# Minibinder variants against glycine cleavage system H protein

Target, glycine cleavage system H protein: MAEIPQDLVYTRTHEWARIEGDAATVGITDHAQEELGDVVFVELPEVGSSVQAGEPFGTIESVKAVSDLYSPVSGEVTEVNTSLEESPEKVNEDPYGEGWLLRVRLSEEPDLLSPEEYARRLEEEE

Starting minibinder: SLRYREDMKIAEEYVKEARAILDEYVGKVKREEDKEELREIYEIVKGSLQRRAAKGKPEKLPPILGAMKKIMPKTLREIRERNARLGLNQ

Predicted structure:
């Protein structure tokens, strides 16, 4: 069973966000990392660039696939997880912690799935 | 450009190293399906190396090869465990 933390919100494309005031931390879900397999490389935007909800912000390359990463939120990138350059396996090992991807200062209120709604989304794929 | 050609030559050396790793691990499995699984990993790594070099980012190549060096022994262990569970030739 894929892990779905109750303190996060989600996209239908398997990204999570942790919303704390006007800031969001973004990553991929446990389901996404299981589907991808071992991650080889993650391409992230530069700090100071803009992201738009529902649009790609980067790519993730794994032993199975090269996939786009879609932003759950709109705003300005304030931080990226540079440790993933040397240790991309953190995405697999700790997708909700050390495997985080970027942090964003929000420019809009996010419109995202609750943990329960995301769980139902995963059942649709079965 | 000269820089582009130099970057792609650097990538060629990393691809040669990735191929040597592939050949080592392919030699450790018997089933063709398992060899193909290892070859698929090599193709992803080769593509990642080439894409980063084509973007003028040769500093990104060593970590990609490093990821392969972690992934291949892990994959071999998983292949052997799976084959043992299924009673398949290893």
């Amino acid at each position: 069973m894929a892990e779905i933390p109750q303190d996060l919100v989600y996209t239908r494309t398997h990204e999570w966000a942790r919303i704390e005031g006007d800031a969001a931390t973004v990553g991929i879900t446990d389901h996404a990392q299981e589907e991808l397999g071992d991650v080889v490389f993650v391409e992230l935007p530069e700090v100071g660039s803009s992201v738009q909800a529902g649009e790609p912000f980067g790519t993730i390359e794994s032993v199975k696939a090269v996939s786009d990463l879609y932003s759950p939120v709109s705003g300005e990138v304030t931080e990226v997880n540079t440790s993933l350059e040397e240790s991309p396996e953190k995405v697999n090992e700790d997708p909700y912690g050390e495997g985080w991807l970027l942090r964003v200062r929000l420019s809009e209120e996010p419109d995202l799935l609750s943990p329960e709604e995301y769980a139902r989304r995963l059942e649709e794929e079965e | 450009s000269l820089r582009y050609r130099e970057d792609m030559k650097i990538a060629e050396e990393y691809v040669k190293e990735a191929r040597a790793i592939l050949d080592e691990y392919v030699g450790k499995v018997k089933r063709e399906e398992d060899k193909e699984e290892l070859r698929e990993i090599y193709e992803i790594v080769k593509g990642s190396l080439q894409r980063r070099a084509a973007k003028g980012k040769p500093e990104k190549l060593p970590p990609i090869l490093g990821a392969m060096k972690k992934i291949m022994p892990k994959t071999l262990r998983e292949i052997r465990e799976r084959n043992a569970r299924l009673g398949l030739n290893q």

All structures and binding effects described here were predicted by computation, and none was measured.

## 1. Lys55Ile and Lys70Tyr

The Lys55Ile and Lys70Tyr double mutation was predicted to severely compromise affinity for the target. In the starting binder, Lys55 on helix 2 formed a salt bridge with target Glu43. Lys70 on helix 3 lay against target Glu89, paired with its charge, and hydrogen-bonded to the backbone of target Glu86.

The mutant could not be placed reliably on the target, so its contacts were unknown. Removing positive charges that faced acidic residues was a plausible cause, though the two changes could not be judged separately. The starting sequence remained the working design.

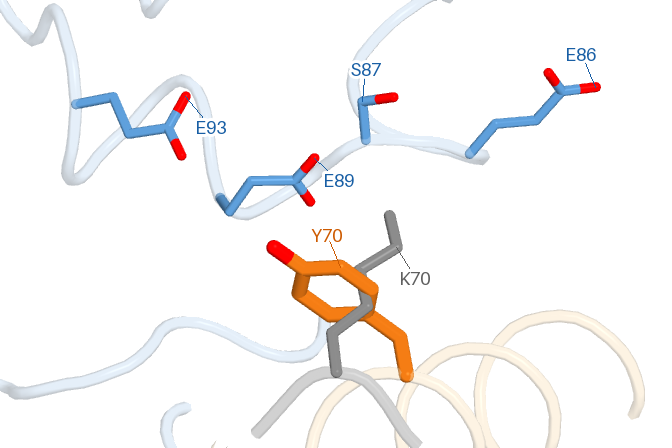
The binder's Lys70Tyr change, with the old side chain in gray, the new one in orange, and target Glu86, Ser87, Glu89 and Glu93 in blue. In every panel, a dashed line is a polar contact in that particular model; the description keeps to bonds found in a majority of the models.

## 2. Ile41Lys and Lys60Arg

In silico, the affinity of the Ile41Lys and Lys60Arg mutant declined sharply relative to the working design. Binder Ile41 on helix 2 had rested against target Val63, while Lys60 on helix 3 had touched target Phe41 and formed a salt bridge with target Glu85.

No dependable bound structure emerged. Arginine preserved the positive charge, so suspicion fell more on placing a charged lysine beside a hydrophobic valine, but neither change was tested alone. Both were dropped.

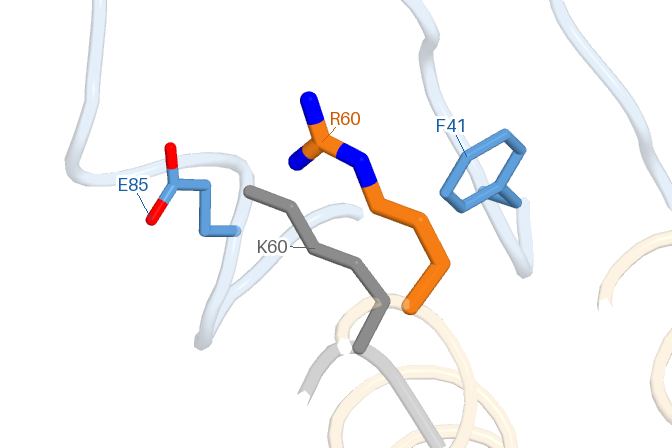
Lys60Arg on the binder, shown with target Phe41 and Glu85.

## 3. Val45Leu and Lys70His

Within the binder, the Val45Leu and Lys70His changes greatly decreased predicted affinity. Val45 on helix 2 had only grazed target Val40, whereas Lys70 had engaged target Glu86 and Glu89.

The mutant's position on the target was uncertain. Histidine, shorter than lysine and mostly uncharged at neutral pH, may have been unable to sustain the salt bridge, although the larger leucine could also have contributed. Neither change was kept.

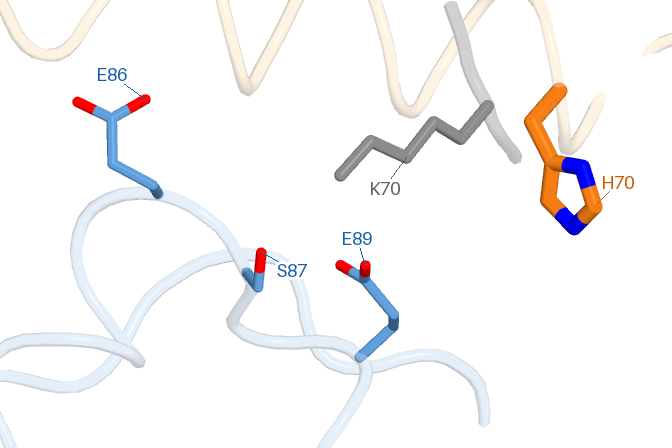
Lys70His on the binder, shown with target Glu86, Ser87 and Glu89.

## 4. Arg51Lys and Glu59Gln

For the Arg51Lys and Glu59Gln mutant, the prediction was this: it bound the target far worse. Binder Arg51 on helix 2 had formed a salt bridge with target Glu61, and binder Glu59 on helix 3 had made no lasting contact with the target.

Although both changes were conservative, no convincing complex was obtained. Lysine may have lacked the reach and hydrogen-bonding geometry of arginine's guanidinium group, but an indirect effect of Glu59Gln could not be excluded. The working design stayed as it was.

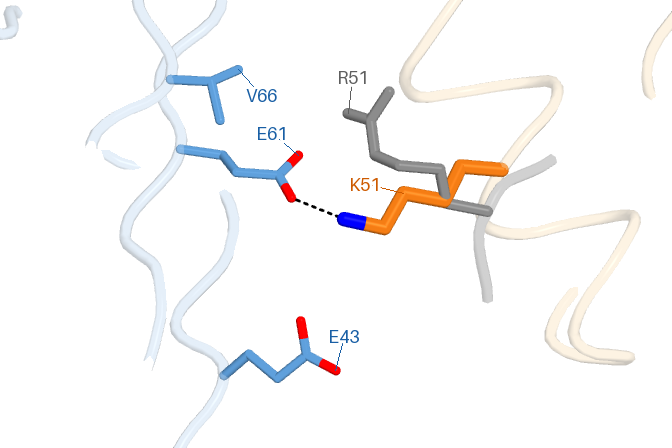
Arg51Lys on the binder, shown with target Glu43, Glu61 and Val66.

## 5. Pro63Tyr

Computed binding affinity following Pro63Tyr turned out lower. Pro63, on binder helix 3, had sat against Glu85 and Glu86 in a helical stretch of the target. In the mutant the binder shifted, and Tyr63 instead leaned on target Val40 and hydrogen-bonded to the backbone of target Val39.

Binder Ile44 gained contact with target Lys64, but binder Lys60 left target Phe41, and binder Lys70 lost its salt bridge to target Glu89. The rearrangement apparently cost more than it returned in this sequence, and the change was dropped.

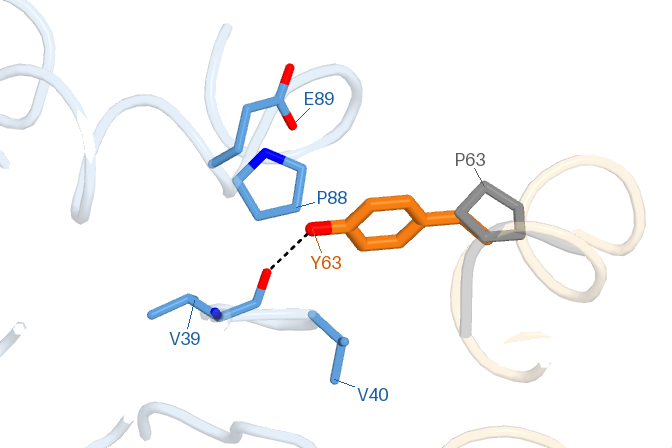
Pro63Tyr, with the old binder superimposed on the new pose and target Val39, Val40, Pro88 and Glu89 drawn.

## 6. Val45Met

The Val45Met mutation compromised modelled affinity for the target. Where binder Val45 had scarcely reached Val40 on a target strand, the longer methionine settled against it, and binder Ile44 picked up contact with target Lys64.

These added contacts did not explain the decline, but they showed that more contact need not mean a better prediction. Valine was retained.

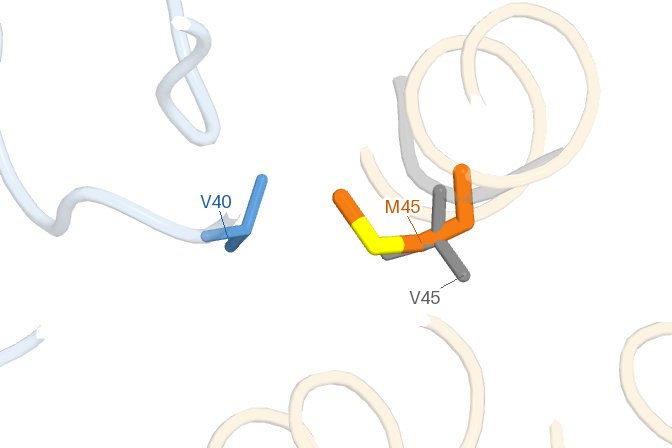
Val45Met on the binder, shown with target Val40.

## 7. Ser48Tyr and Pro63Lys

In silico, the affinity of the Ser48Tyr and Pro63Lys mutant fell far below that of the working design. Ser48 on binder helix 2 had hydrogen-bonded to target Glu61, and binder Pro63 had lain against target Glu85 and Glu86.

No trustworthy binding arrangement was found. A lysine near those glutamates seemed electrostatically reasonable, so crowding by the bulky tyrosine at a serine's site was the likelier explanation, though an untested one. Both changes were discarded.

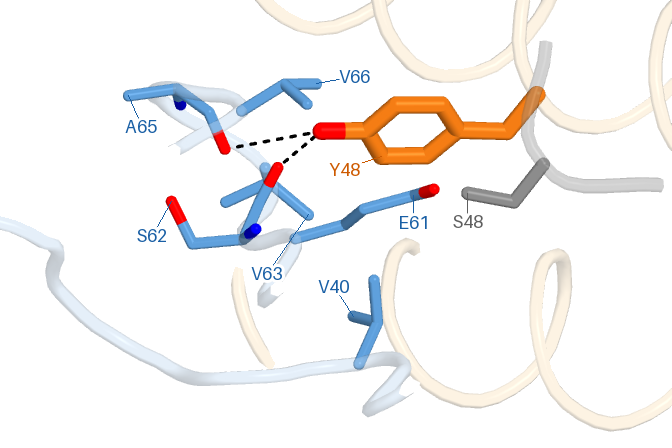
Ser48Tyr on the binder, shown with target Val40, Glu61, Ser62, Val63, Ala65 and Val66.

## 8. Arg52Met and Lys74Ile

Within the binder, the Arg52Met and Lys74Ile changes steeply decreased expected affinity. Arg52 on helix 2 had lain against target Phe41 while forming salt bridges with target Glu43 and Glu61. Lys74 on helix 3 had paired with Asp38 in a target loop.

The modelled complex was too uncertain to read new contacts from. Neither hydrophobic replacement could form a salt bridge, which suggested that lost charge pairing mattered, without showing which position mattered more. The starting sequence was still the working design.

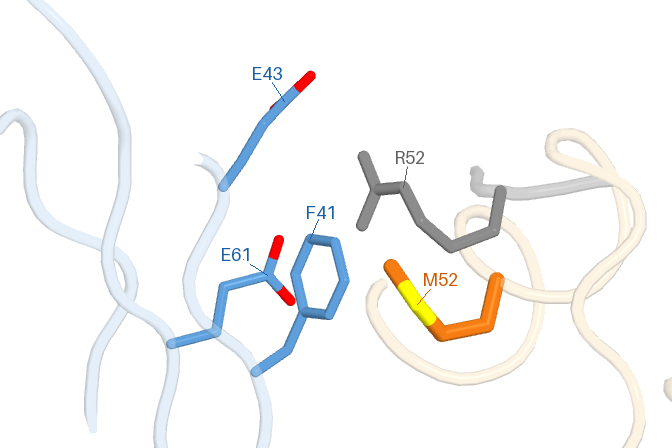
Arg52Met on the binder, shown with target Phe41, Glu43 and Glu61.

## 9. Ala67Ser

For the Ala67Ser mutant, the prediction was this: it bound the target far better. Ala67 on binder helix 3 had rested on target Val40. Serine kept that contact and added a hydrogen bond to the backbone of the same valine.

Being only a hydroxyl larger than alanine, serine probably satisfied a backbone polar group without disturbing the surrounding fit. Ala67Ser was carried into the working design.

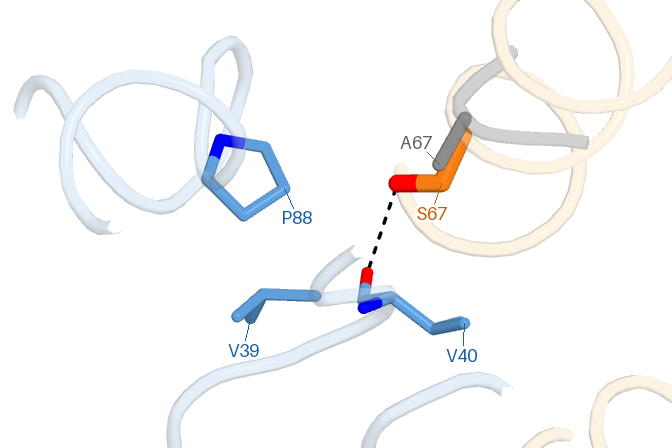
Ala67Ser on the binder, shown with target Val39, Val40 and Pro88.

## 10. Ile44Ala

Predicted binding affinity following Ile44Ala turned out higher. Ile44 on binder helix 2 had touched Val63 in a target loop, and the smaller alanine still did. Elsewhere, binder Glu78 no longer sat near the like charge of target Asp38, and binder Lys74 stopped pressing against that aspartate while keeping its salt bridge.

Trimming the side chain may have let the binder settle in a way that eased repulsion between the acidic residues. Ile44Ala joined Ala67Ser in the working design.

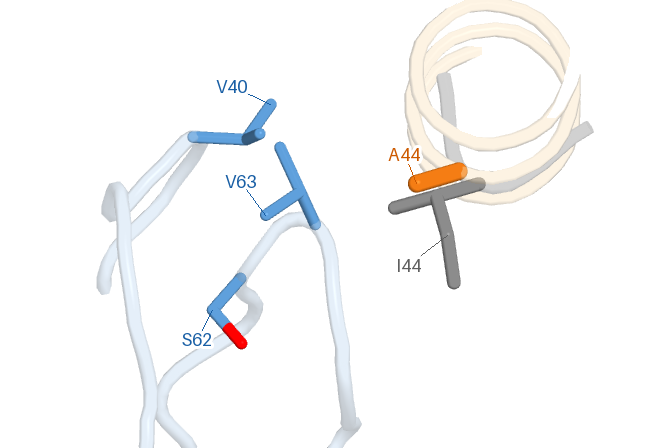
Ile44Ala on the binder, shown with target Val40, Ser62 and Val63.

## 11. Ile10Ala and Pro63Phe

The Ile10Ala and Pro63Phe double mutation boosted computed affinity for the target. Position 10, on binder helix 1, had no persistent target contact before or after. Binder Phe63 lay against target Glu85 and Glu86, as the proline had.

The ring may have covered more of the glutamates' nonpolar stems, and replacing proline may have suited the helix. However, Pro63Tyr had fared worse in the starting sequence, and an indirect contribution from Ile10Ala remained possible, so the gain belonged to the pair. Both were carried forward.

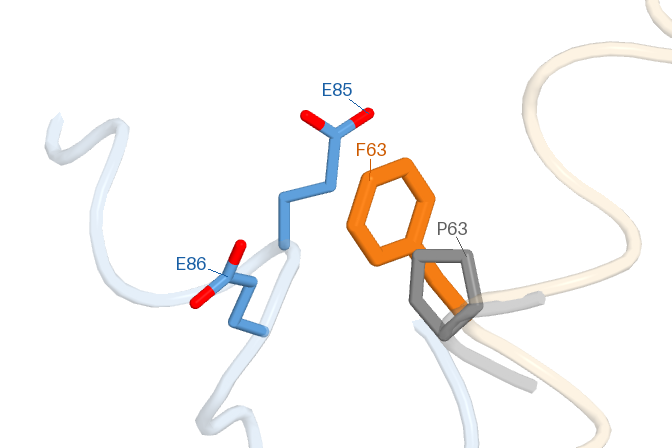
Pro63Phe on the binder, shown with target Glu85 and Glu86.

## 12. Phe63Tyr

In silico, the Phe63Tyr mutant's affinity was on par with that of the working design. Binder Tyr63 met target Glu85 and Glu86 just as phenylalanine had, and its hydroxyl brought no new interaction.

In mutant 5, the same residue had come with a shifted binder and lower predicted affinity, so its effect seemed to depend on the surrounding sequence. Phe63 was retained.

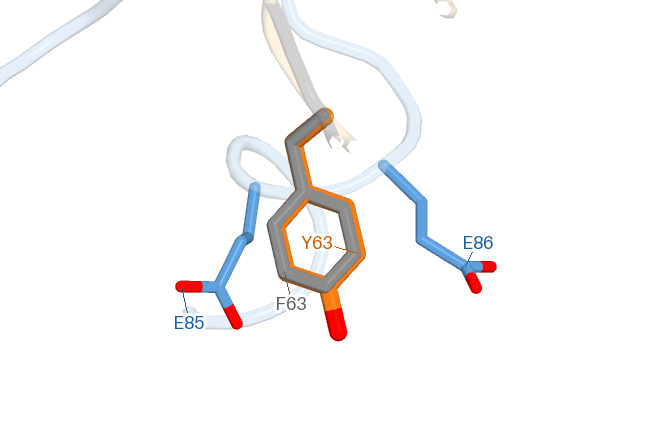
Phe63Tyr on the binder, shown with target Glu85 and Glu86.

## 13. Glu40Asn

Within the binder, the Glu40Asn change did not appreciably alter predicted affinity. Both side chains, on helix 2, merely brushed target Val63.

Removing a negative charge can help against an acidic surface, but this position was probably too peripheral to matter. The working design kept Glu40.

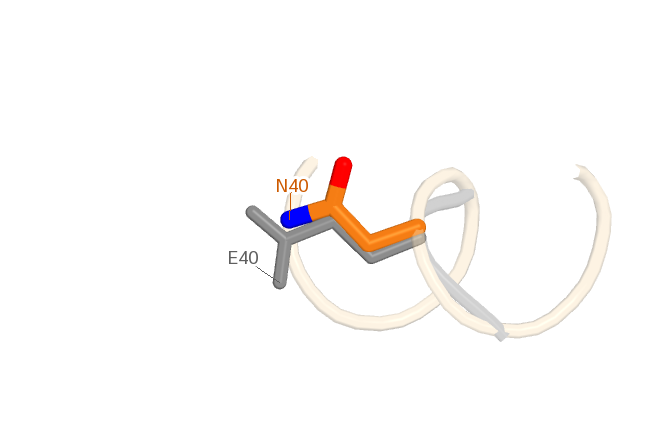
Glu40Asn on the binder, with no target residue near enough to be drawn.

## 14. Lys60His

For the Lys60His mutant, the prediction was this: it bound the target about as well as the working design. Binder His60 preserved the contact with target Phe41 but gave up the salt bridge to target Glu85. The bridge between binder Lys55 and target Glu43 also disappeared.

Those charge pairs therefore seemed dispensable in this background, perhaps because water competed well for them. With no gain, the change was not adopted.

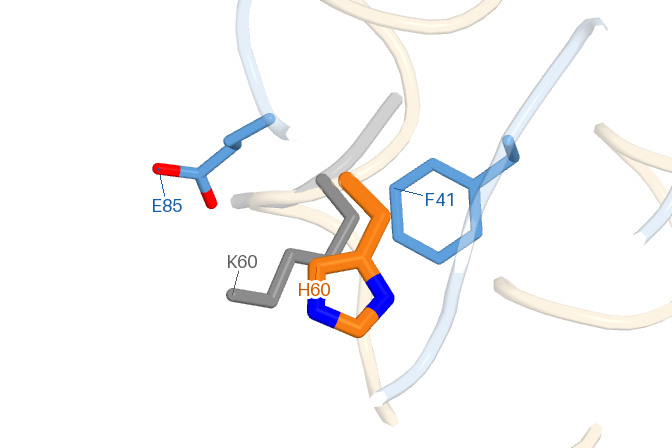
Lys60His on the binder, shown with target Phe41 and Glu85.

## 15. Lys74Tyr

Modelled binding affinity following Lys74Tyr turned out lower. Binder Lys74 had formed a salt bridge with target Asp38, whereas tyrosine made only glancing contact with it.

This single change suggested that the aspartate was best served by a positive partner, consistent with mutant 8, in which the same lysine had been replaced. Lys74 stayed.

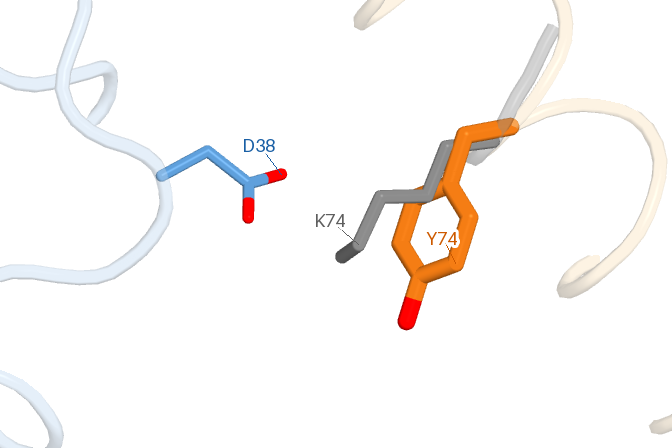
Lys74Tyr on the binder, shown with target Asp38.

## 16. Tyr42Phe

The Tyr42Phe mutation was predicted to leave affinity for the target essentially intact. Position 42, on binder helix 2, made no sustained target contact with either residue, so the hydroxyl presumably had little role at the interface. The change was not kept.

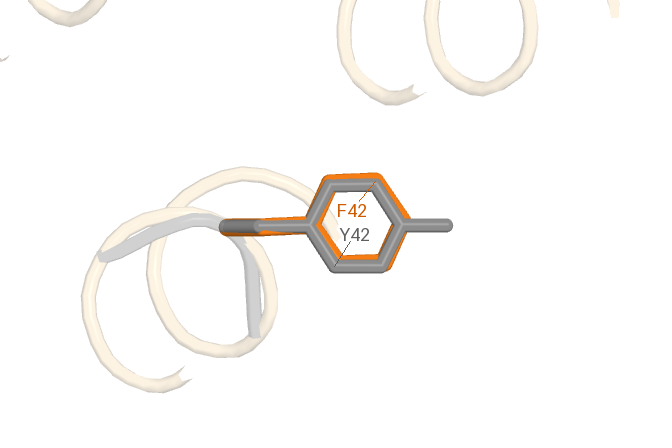
Tyr42Phe on the binder, with no target residue close enough to appear.

## The final design and what the target wants

The best design overall was mutant 11, which carried Ile10Ala, Ile44Ala, Pro63Phe and Ala67Ser. It was predicted to bind far better than the starting sequence, and its interface was modelled with confidence.

Final sequence: SLRYREDMKAAEEYVKEARAILDEYVGKVKREEDKEELREIYEAVKGSLQRRAAKGKPEKLPFILGSMKKIMPKTLREIRERNARLGLNQ

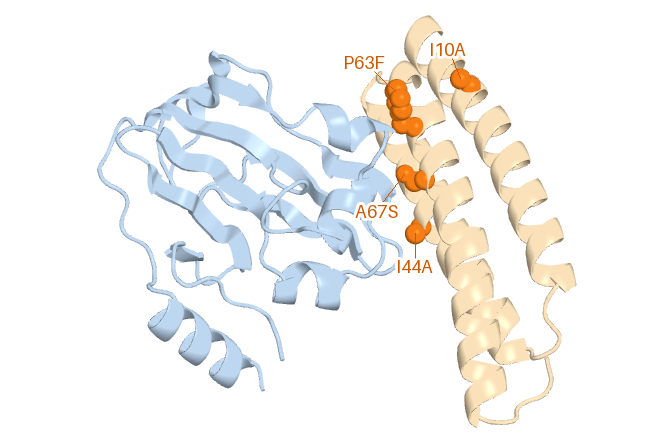
The whole final complex, with the target in pale blue, the binder in pale orange, and side chains that differ from the start as orange spheres.

Binder helices 2 and 3 carried the interface, facing an acidic surface with hydrophobic residues set into it. The predictions favored keeping binder Arg51 opposite target Glu61, Arg52 opposite target Glu43 and Glu61, Lys70 opposite target Glu89, and Lys74 opposite target Asp38. Of these, only Lys74 was changed alone. The salt bridges from binder Lys55 and Lys60 appeared less important.

At close range, the predictions favored small binder side chains: above all Ser67, hydrogen-bonded to the backbone of target Val40, and also Ala44 against target Val63. Binder Ser48 kept its hydrogen bond to target Glu61. Nonpolar contact came from binder Ile41 and Ile71 on target Val63, and from binder Ile64 on target Phe41. In the final background, phenylalanine and tyrosine served about equally at binder position 63.

The predictions argued against methionine at binder position 45 and tyrosine at 74. On the weaker evidence of paired changes, they also argued against a positive charge at 41, a bulky ring at 48, lysine at 51, and uncharged replacements for Arg52 or Lys70.